# Reading an Interface One Mutation at a Time

On the target, at the point where a strand gives way to a loop, sits a glutamate that a binder can grip by its negative charge. It belongs to a PE-PGRS family protein from Actinomycetes, and the sequence shown may be only one domain of it. Around it lie strand edges, a greasy pocket and a flexible loop, and each asks for different chemistry.

Target sequence: MEIGATDDARLQDVLTALWAAAGVQGCFGRKDLEPEEQHPVPCTVSSLTEYGHLRGQVRLPTNQLVVCGCVAIRGGDDSSDWLDFYVPVGALDNAGLAYWDGRPFFRSDVMDDWLAAIGRETFTRAAFSLGVVGFEVSGCADAGTLAGQMPQERGVGYLLPIGGALHYGAANA

Starting binder, a minibinder of 80 residues: GISARELSLKSPLIESIAAEIFARIDSDISPELFEKMLRVILERHPDKSPSEIAKIFVERWKKVQAVGEDDIYFYSIVPQ

Here is the predicted structure of the unmutated complex.
């Protein structure tokens, strides 16, 4: 999700809303320990800065509980804050959601719709300028380049505010 | 875009990207894993500069380190 110009309060609002919308269980910063081997940390920008990431567990649409995580992207050339909420594809394989369909990149309509629903719920609590959804999507677009227009050909999913309402354009290419 | 053969031959473009990546990370990464991750990024972002590619790589490396090197690809929602 592209949140806007670098601002800790806005990034915090989106992080809080996203964690709640996804129903993430726990919040952990130490990568060298399992969740049950460490104390939870606050789900905050300060924790993200200290540990470089946050991990938790999320329930997939298939009802399996899997690892998830979040990283922030800040201080880029566009001076915008971004948040990347992710699930590893290996966890999707174990849940039966991974497949090859002859395209150069992996796509799951189930995961796209589920993440888009999380994005919609997040937006009701904290605004963002753009969300991109899919396989290895970080860096694929930015709100300035889109200029408020939903792309007609979409290799990834787009969540775009238009007239104050969030619109979802599913991947179709 | 950059082919798999160009990645294996350590072209000047790849060396520039690698220099920027290793300026930003403090961990060793195997050459095999480095090439694997970089190939997907280059294919996804054919028009980006070496600096932009390096930033994307560093972001993905944080995720790989968080979950383990067996899971180097991610499904995401990425708000701006």
């Amino acid at each position: 999700m592209e949140i806007g110009a670098t601002d800790d309060a806005r990034l915090q609002d989106v992080l809080t809303a996203l964690w709640a919308a996804a129903g993430v269980q726990g919040c952990f910063g130490r990568k060298d320990l399992e969740p049950e081997e460490q104390h939870p940390v606050p789900c905050t920008v300060s924790s993200l800065t200290e540990y470089g990431h946050l991990r938790g567990q999320v329930r997939l649409p298939t009802n399996q509980l899997v690892v998830c995580g979040c990283v922030a992207i800040r201080g880029g050339d566009d001076s915008s804050d971004w948040l990347d909420f992710y699930v590893p594809v290996g966890a999707l394989d174990n849940a039966g959601l991974a497949y090859w369909d002859g395209r150069p990149f992996f796509r799951s309509d189930v995961m796209d719709d589920w993440l888009a629903a999380i994005g919609r719920e997040t937006f009701t609590r904290a605004a963002f300028s753009l969300g991109v959804v899919g396989f290895e999507v970080s860096g694929c677009a930015d709100a300035g380049t889109l200029a408020g227009q939903m792309p007609q050909e979409r290799g990834v999913g787009y969540l775009l505010p238009i007239g104050g309402a969030l619109h979802y354009g599913a991947a179709n290419a | 875009g950059i082919s798999a053969r160009e990645l294996s031959l350590k072209s000047p473009l790849i060396e520039s990207i690698a220099a920027e990546i290793f300026a930003r990370i403090d961990s060793d990464i195997s050459p095999e894993l480095f090439e694997k991750m970089l190939r997907v990024i280059l294919e996804r972002h054919p028009d980006k500069s070496p600096s932009e590619i390096a930033k994307i790589f560093v972001e993905r490396w944080k995720k790989v380190q968080a979950v383990g090197e067996d899971d180097i690809y991610f499904y995401s929602i990425v708000p701006q």

That glutamate is the target's Glu136. In the starting model, the binder's Arg60, on helix 4, forms a salt bridge with it. Nearby on the same helix, Lys63 pairs with the target's Asp84. The binder's C-terminal strand, residues 74 to 80, runs along target strands through backbone hydrogen bonds, while Tyr75 reaches into a pocket that includes target residues Leu92, Met111, Asp112 and Leu115.

Every verdict on binding below is inferred from predicted structures; nothing has been measured. Each round changes the best design so far, called the reference, and compares the result with it. Before reading on from a mutation, try guessing its effect.

## Round 1: Glu59→Leu

In the Glu59→Leu variant, recognition of the target is predicted to be poorer, so the reference stays as it is. Position 59 is on helix 4, where the glutamate packs on the target's Val71 and Ile73, hydrogen-bonds to Ser138 and sits close to Asp84, a like charge. Leucine keeps the greasy contacts and removes the charge clash, but it cannot hydrogen-bond to Ser138. That lost polar contact probably costs more than the relief is worth.

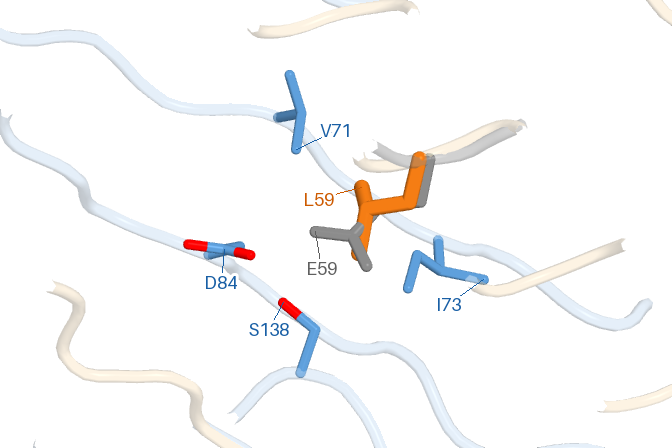
Close-up of Glu59→Leu with the target's Val71, Ile73, Asp84 and Ser138; the old side chain is gray, the new one orange and the target's residues blue. Here and below, any dashes link polar atoms that lie close in one sampled model; some don't hold up in repeat predictions, and the text doesn't count them.

## Round 2: Glu59→Trp + Tyr73→Val + Tyr75→Asn

The binder with Glu59→Trp + Tyr73→Val + Tyr75→Asn is predicted to underperform the reference by a wide margin, and the reference is kept. In the reference, Tyr73, in the loop before the strand, pairs with Val89 through its backbone, and Tyr75 fills the pocket and hydrogen-bonds to Asp112. Afterward, Val73 and Asn75 make only slight contact with the target, and the whole binder shifts in the model. Trp59 does pack on Ile73, Trp82 and Gly139. Small asparagine is likely a poor filler for an aromatic's pocket, but three changes made together cannot be ranked.

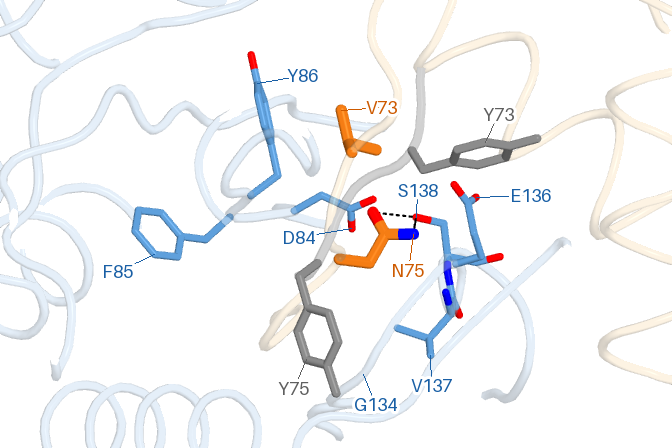
Close-up of Tyr73→Val and Tyr75→Asn with the target's Asp84, Phe85, Tyr86, Gly134, Glu136, Val137 and Ser138.

## Round 3: Gln80→Val

What the Gln80→Val variant does to predicted binding, relative to the reference, is reduce it; glutamine stays. Residue 80 ends the binder's strand. Its glutamine side chain hydrogen-bonds to the target's Glu2 and Ser80 and to the backbone of Ala143. Valine retains most of the backbone pairing and still packs on Trp82, but its side chain can form no hydrogen bonds, which plausibly explains the loss.

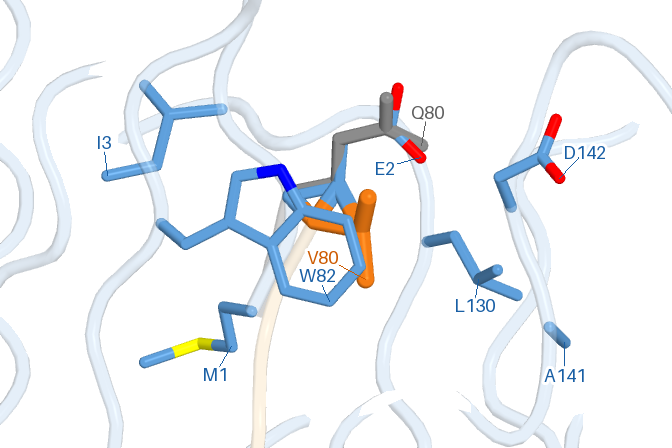
Close-up of Gln80→Val with the target's Met1, Glu2, Ile3, Trp82, Leu130, Ala141 and Asp142.

## Round 4: Phe74→Ile

In the Phe74→Ile variant, target recognition is expected to be poorer, and the reference does not change. Phe74 opens the binder's strand, packing on the target's Tyr86 and Pro88 while its backbone bonds with Glu136. Isoleucine preserves the backbone bonds and the Tyr86 contact but loses Pro88. The smaller, non-aromatic side chain probably covers this patch less well. Some contacts from Lys48, Lys55 and Glu59 also disappear.

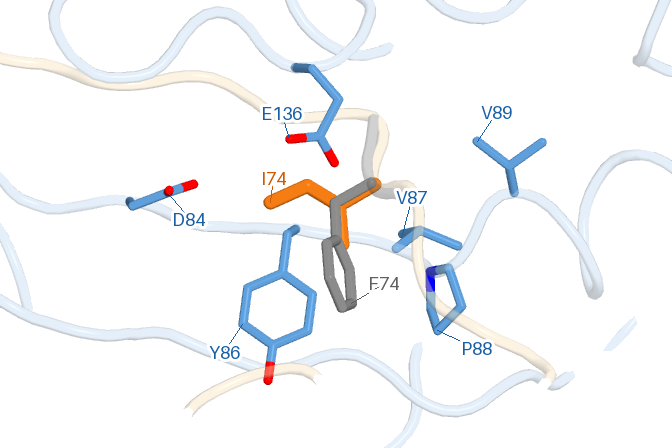
Close-up of Phe74→Ile with the target's Asp84, Tyr86, Val87, Pro88, Val89 and Glu136.

## Round 5: Gln80→Tyr

The binder with Gln80→Tyr is predicted to underperform the reference, which again stands. This returns to the strand's end with a large aromatic. Tyrosine keeps the backbone pairing and gains packing on the target's Leu130 and Ala141, yet glutamine's side-chain bonds to Glu2, Ser80 and the Ala143 backbone are gone. As with valine, the missing hydrogen bonds are the likely cost, and extra surface does not make up for them.

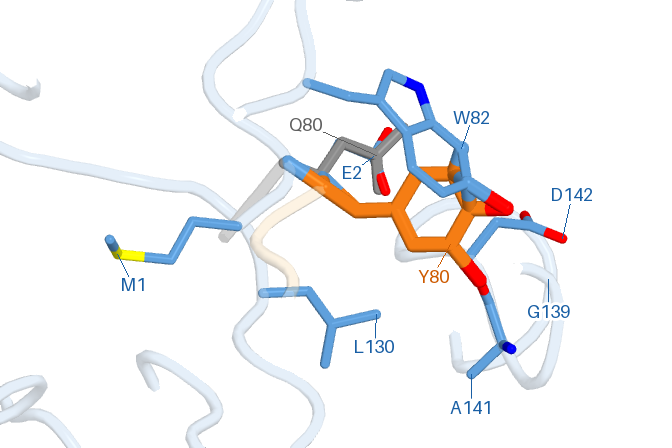
Close-up of Gln80→Tyr with the target's Glu2, Trp82, Leu130, Gly139, Ala141 and Asp142.

## Round 6: Pro79→Phe

What the Pro79→Phe variant does to modelled binding, relative to the reference, is improve it, so Phe79 enters the new reference. Proline, next to last in the strand, packs on the target's Met1, Leu83 and Phe128. Phenylalanine gives up Met1 and the backbone bonds to Met1 and Glu2, but reaches Val14, Leu18, Gly119 and Thr122 while keeping Leu83 and Phe128. A larger greasy side chain likely suits this mostly nonpolar pocket.

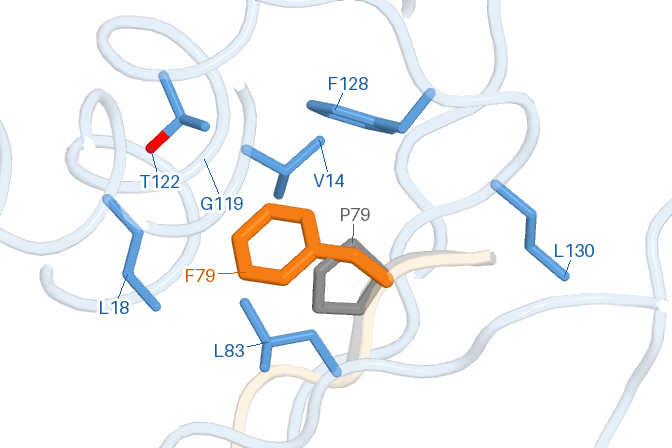
Close-up of Pro79→Phe with the target's Val14, Leu18, Leu83, Gly119, Thr122, Phe128 and Leu130.

## Round 7: Arg39→Glu

In the Arg39→Glu variant, recognition of the target is predicted to be essentially intact, and the reference keeps its arginine. Residue 39 is on helix 3, and neither side chain holds a steady contact with the target. Even a reversal of charge seems to matter little here, presumably because nothing is near enough to feel it strongly.

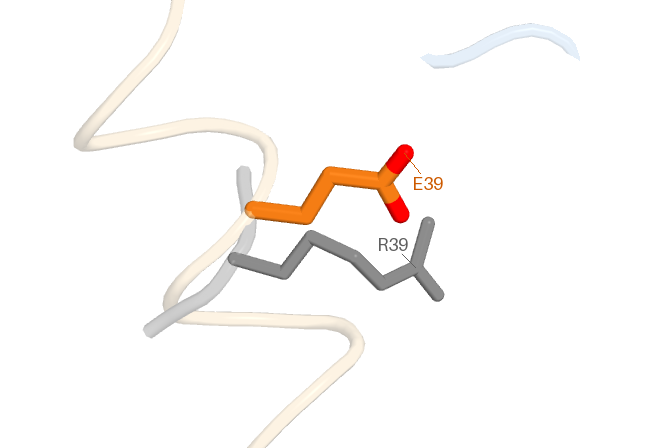
Close-up of Arg39→Glu, where no target residue is close enough to be drawn.

## Round 8: Arg44→Gln

The binder with Arg44→Gln is predicted to match the reference, which remains unchanged. Also on helix 3, Arg44 packs on the target's Phe105 and hydrogen-bonds to the backbones of Pro104, Phe135 and Glu136. Glutamine keeps the Phe105 contact and the bond to Glu136's backbone. Those remaining contacts may be enough, helped by additional hydrogen bonds from Arg60.

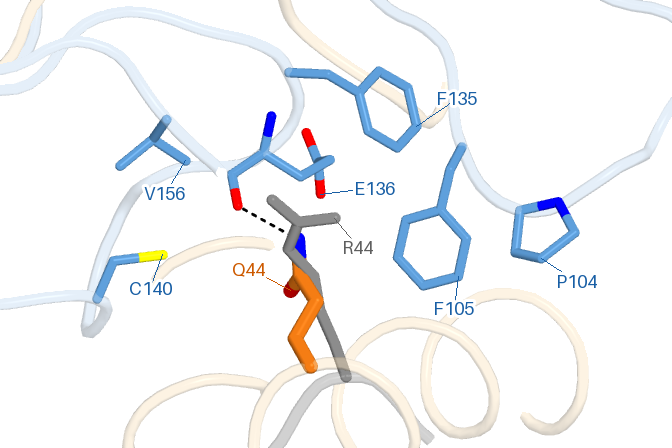
Close-up of Arg44→Gln with the target's Pro104, Phe105, Phe135, Glu136, Cys140 and Val156.

## Round 9: Tyr73→Phe

What the Tyr73→Phe variant does to predicted binding, relative to the reference, is reduce it, so tyrosine stays. The change removes a single hydroxyl. The backbone bond with the target's Val89 survives, as does packing on Val89, Phe135 and Glu136, but contact with Trp100 is lost. The hydroxyl had no recorded hydrogen bond to the target, so the contacts explain this result only in part.

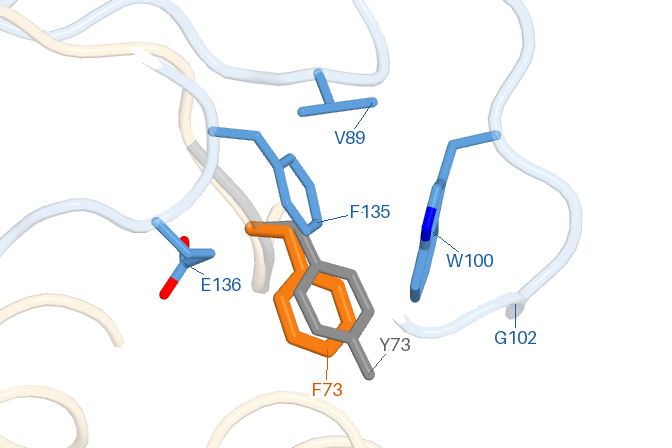
Close-up of Tyr73→Phe with the target's Val89, Trp100, Gly102, Phe135 and Glu136.

## Round 10: Arg39→Glu + Arg44→Gln + Gln65→Leu

In the Arg39→Glu + Arg44→Gln + Gln65→Leu variant, target recognition is predicted to be better, and all three mutations join the reference. Gln65, on helix 4, only grazes the target's Lys31; with leucine there, the binder's backbone hydrogen-bonds to Lys31. Gln44 keeps its bond to Glu136's backbone, and Val40 gains contact with Phe105. The first two mutations are each neutral alone, which points toward Leu65, but it is never tested by itself, and a combined effect remains possible.

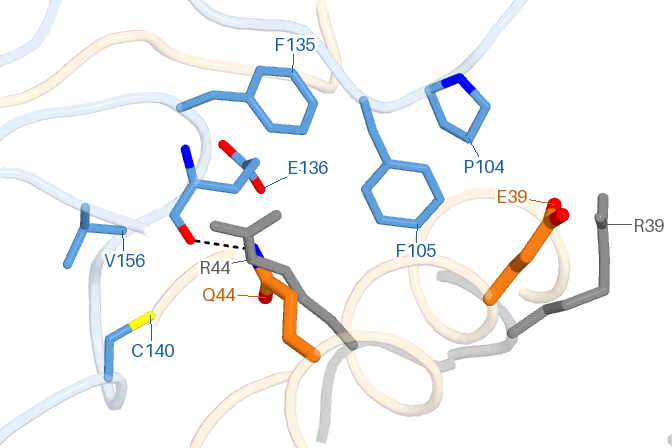
Close-up of Arg39→Glu and Arg44→Gln with the target's Pro104, Phe105, Phe135, Glu136, Cys140 and Val156.

## Round 11: Arg60→Tyr

The binder with Arg60→Tyr is predicted to fall far short of the reference, and the arginine is retained. Tyrosine still packs on Glu136 and hydrogen-bonds to the backbones of Glu136, Val137 and Ser138. What it cannot supply is a positive charge, so the salt bridge with Glu136 vanishes. Losing that charge pairing is the likeliest reason for so large a drop.

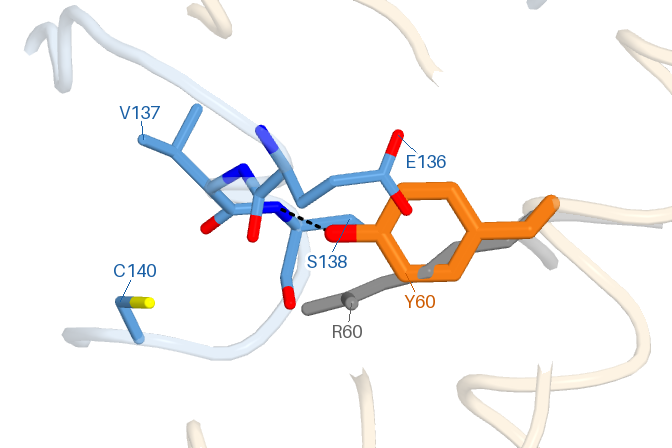
Close-up of Arg60→Tyr with the target's Glu136, Val137, Ser138 and Cys140.

## Round 12: Ser76→Ala

What the Ser76→Ala variant does to expected binding, relative to the reference, is reduce it; serine stays. Midway along the strand, Ser76 hydrogen-bonds to the target's Asp84. Alanine maintains the packing on Tyr86 and the backbone pairing with Gly134, losing only that side-chain bond. With so little else changed, the unpartnered acid is the natural suspect.

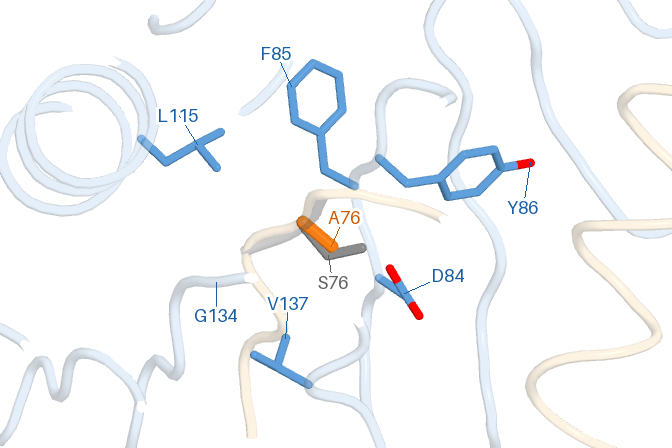
Close-up of Ser76→Ala with the target's Asp84, Phe85, Tyr86, Leu115, Gly134 and Val137.

## Round 13: Gln80→Asn

In the Gln80→Asn variant, recognition of the target is predicted to be poorer, leaving the reference in place. Asparagine has the same amide group on a shorter side chain. It still hydrogen-bonds to the target's Ser80, and adds a bond to Trp82, but no longer reaches the backbone of Ala143. The shorter reach probably accounts for the loss.

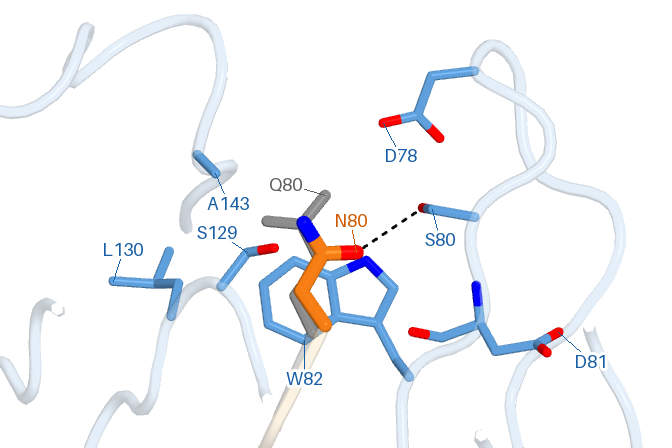
Close-up of Gln80→Asn with the target's Asp78, Ser80, Asp81, Trp82, Ser129, Leu130 and Ala143.

## Round 14: Ile56→Phe

The binder with Ile56→Phe is predicted to do far worse than the reference, so isoleucine remains. Position 56, on helix 4, packs on the target's Gly139 both before and after. Arg60 loses its hydrogen bond to Ser138, though that alone hardly explains so large a drop. The bulkier ring may fit poorly, but the contacts do not settle it.

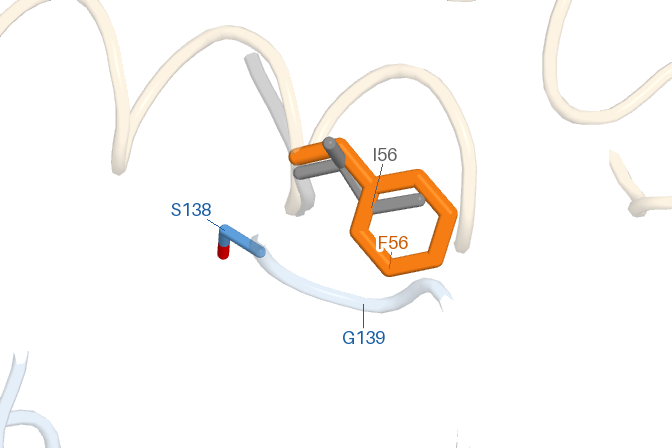
Close-up of Ile56→Phe with the target's Ser138 and Gly139.

## Round 15: Lys62→Leu

What the Lys62→Leu variant does to predicted binding, relative to the reference, is improve it, and Leu62 is adopted. Lys62, on helix 4, hydrogen-bonds to the backbone of the target's Ala72 and packs on Ile73. Leucine trades both for packing on Val71. Matching a greasy side chain to a greasy neighbor is a reasonable explanation, even though a hydrogen bond is given up.

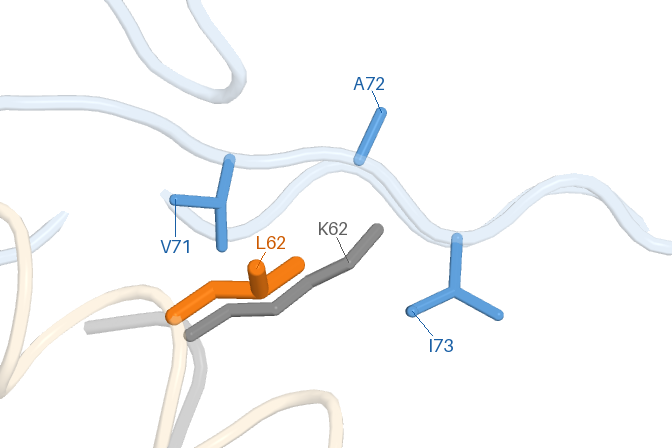
Close-up of Lys62→Leu with the target's Val71, Ala72 and Ile73.

## Round 16: Leu65→Tyr

In the Leu65→Tyr variant, target recognition is modelled as poorer, and Leu65 stays in the reference. Tyrosine packs more firmly on the target's Lys31 than leucine does. Elsewhere, however, Gln44 loses Phe105, Lys48 loses its bond to Gly139's backbone and Lys55 loses Ile73. The bulkier side chain may disturb these neighbors, but that link is uncertain.

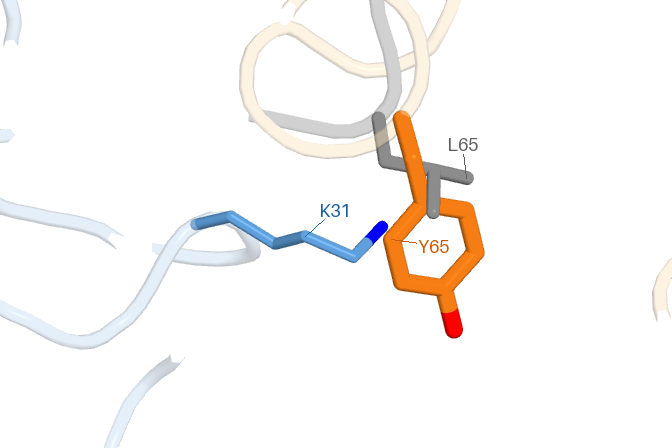
Close-up of Leu65→Tyr with the target's Lys31.

## Round 17: Lys55→Asp + Glu59→Tyr + Arg60→Gly

The binder with Lys55→Asp + Glu59→Tyr + Arg60→Gly is predicted to underperform the reference severely, and none of the three is kept. All lie on helix 4. Asp55 loses packing on the target's Ile73 and Trp82, Tyr59 loses the hydrogen bond to Ser138, and Gly60 has no side chain to pair with Glu136. The missing salt bridge likely contributes, but the shares cannot be separated.

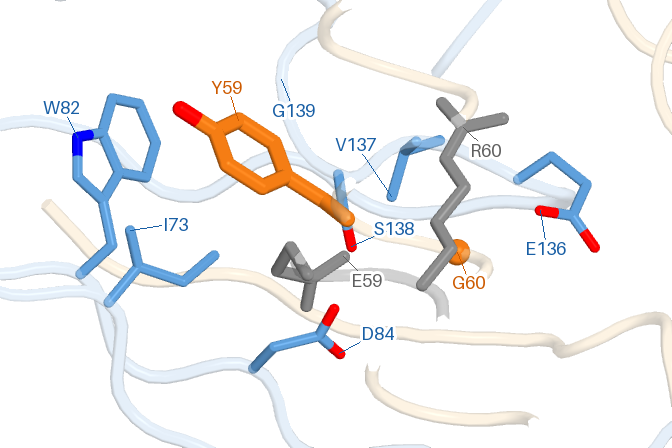
Close-up of Glu59→Tyr and Arg60→Gly with the target's Ile73, Trp82, Asp84, Glu136, Val137, Ser138 and Gly139.

## The design that emerges

The best design is the reference from round 15. It combines Pro79→Phe, Arg39→Glu, Arg44→Gln, Gln65→Leu and Lys62→Leu, and is predicted to bind far better than the starting binder.

Final binder: GISARELSLKSPLIESIAAEIFARIDSDISPELFEKMLEVILEQHPDKSPSEIAKIFVERWLKVLAVGEDDIYFYSIVFQ

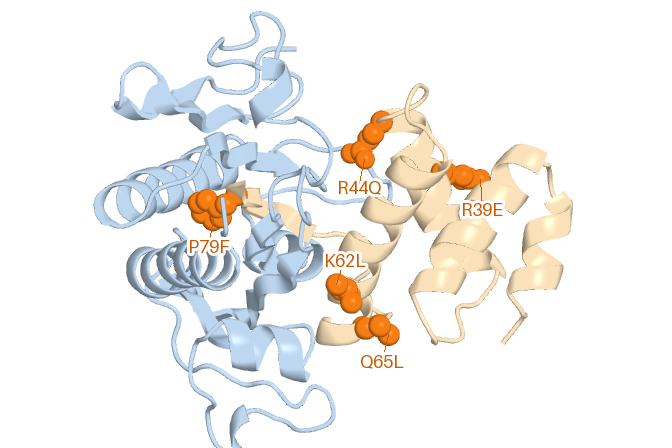
The whole final complex, with the target pale blue, the binder pale orange and the side chains that differ from the start shown as orange spheres.

## What this target wants from a binder

The predictions favor a positive charge at binder position 60, facing the target's Glu136: tyrosine there loses heavily despite keeping other hydrogen bonds. They favor polar side chains that can reach their partners: glutamate at 59 for Ser138, serine at 76 for Asp84, and glutamine at 80, where valine, tyrosine and asparagine all fall short and all lose the bond to Ala143's backbone.

Greasy bulk pays where the target is greasy. Phenylalanine at 79 fills the pocket around Leu18 and Phe128, phenylalanine at 74 covers Pro88 better than isoleucine, and leucine at 62 suits Val71. Tyrosine is preferred over phenylalanine at 73, for reasons only partly visible. Tyrosine at 75 looks well matched to its pocket, though it was changed only alongside other residues.

Size has limits: phenylalanine at 56 and tyrosine at 65 are both predicted to hurt. Leucine at 65 is favored over tyrosine, while its advantage over glutamine is likely but not isolated. Positions 39 and 44 tolerate the changes tried. The thing to avoid, then, is swapping away a matched charge or hydrogen bond merely to gain surface, or adding bulk where the fit is already close.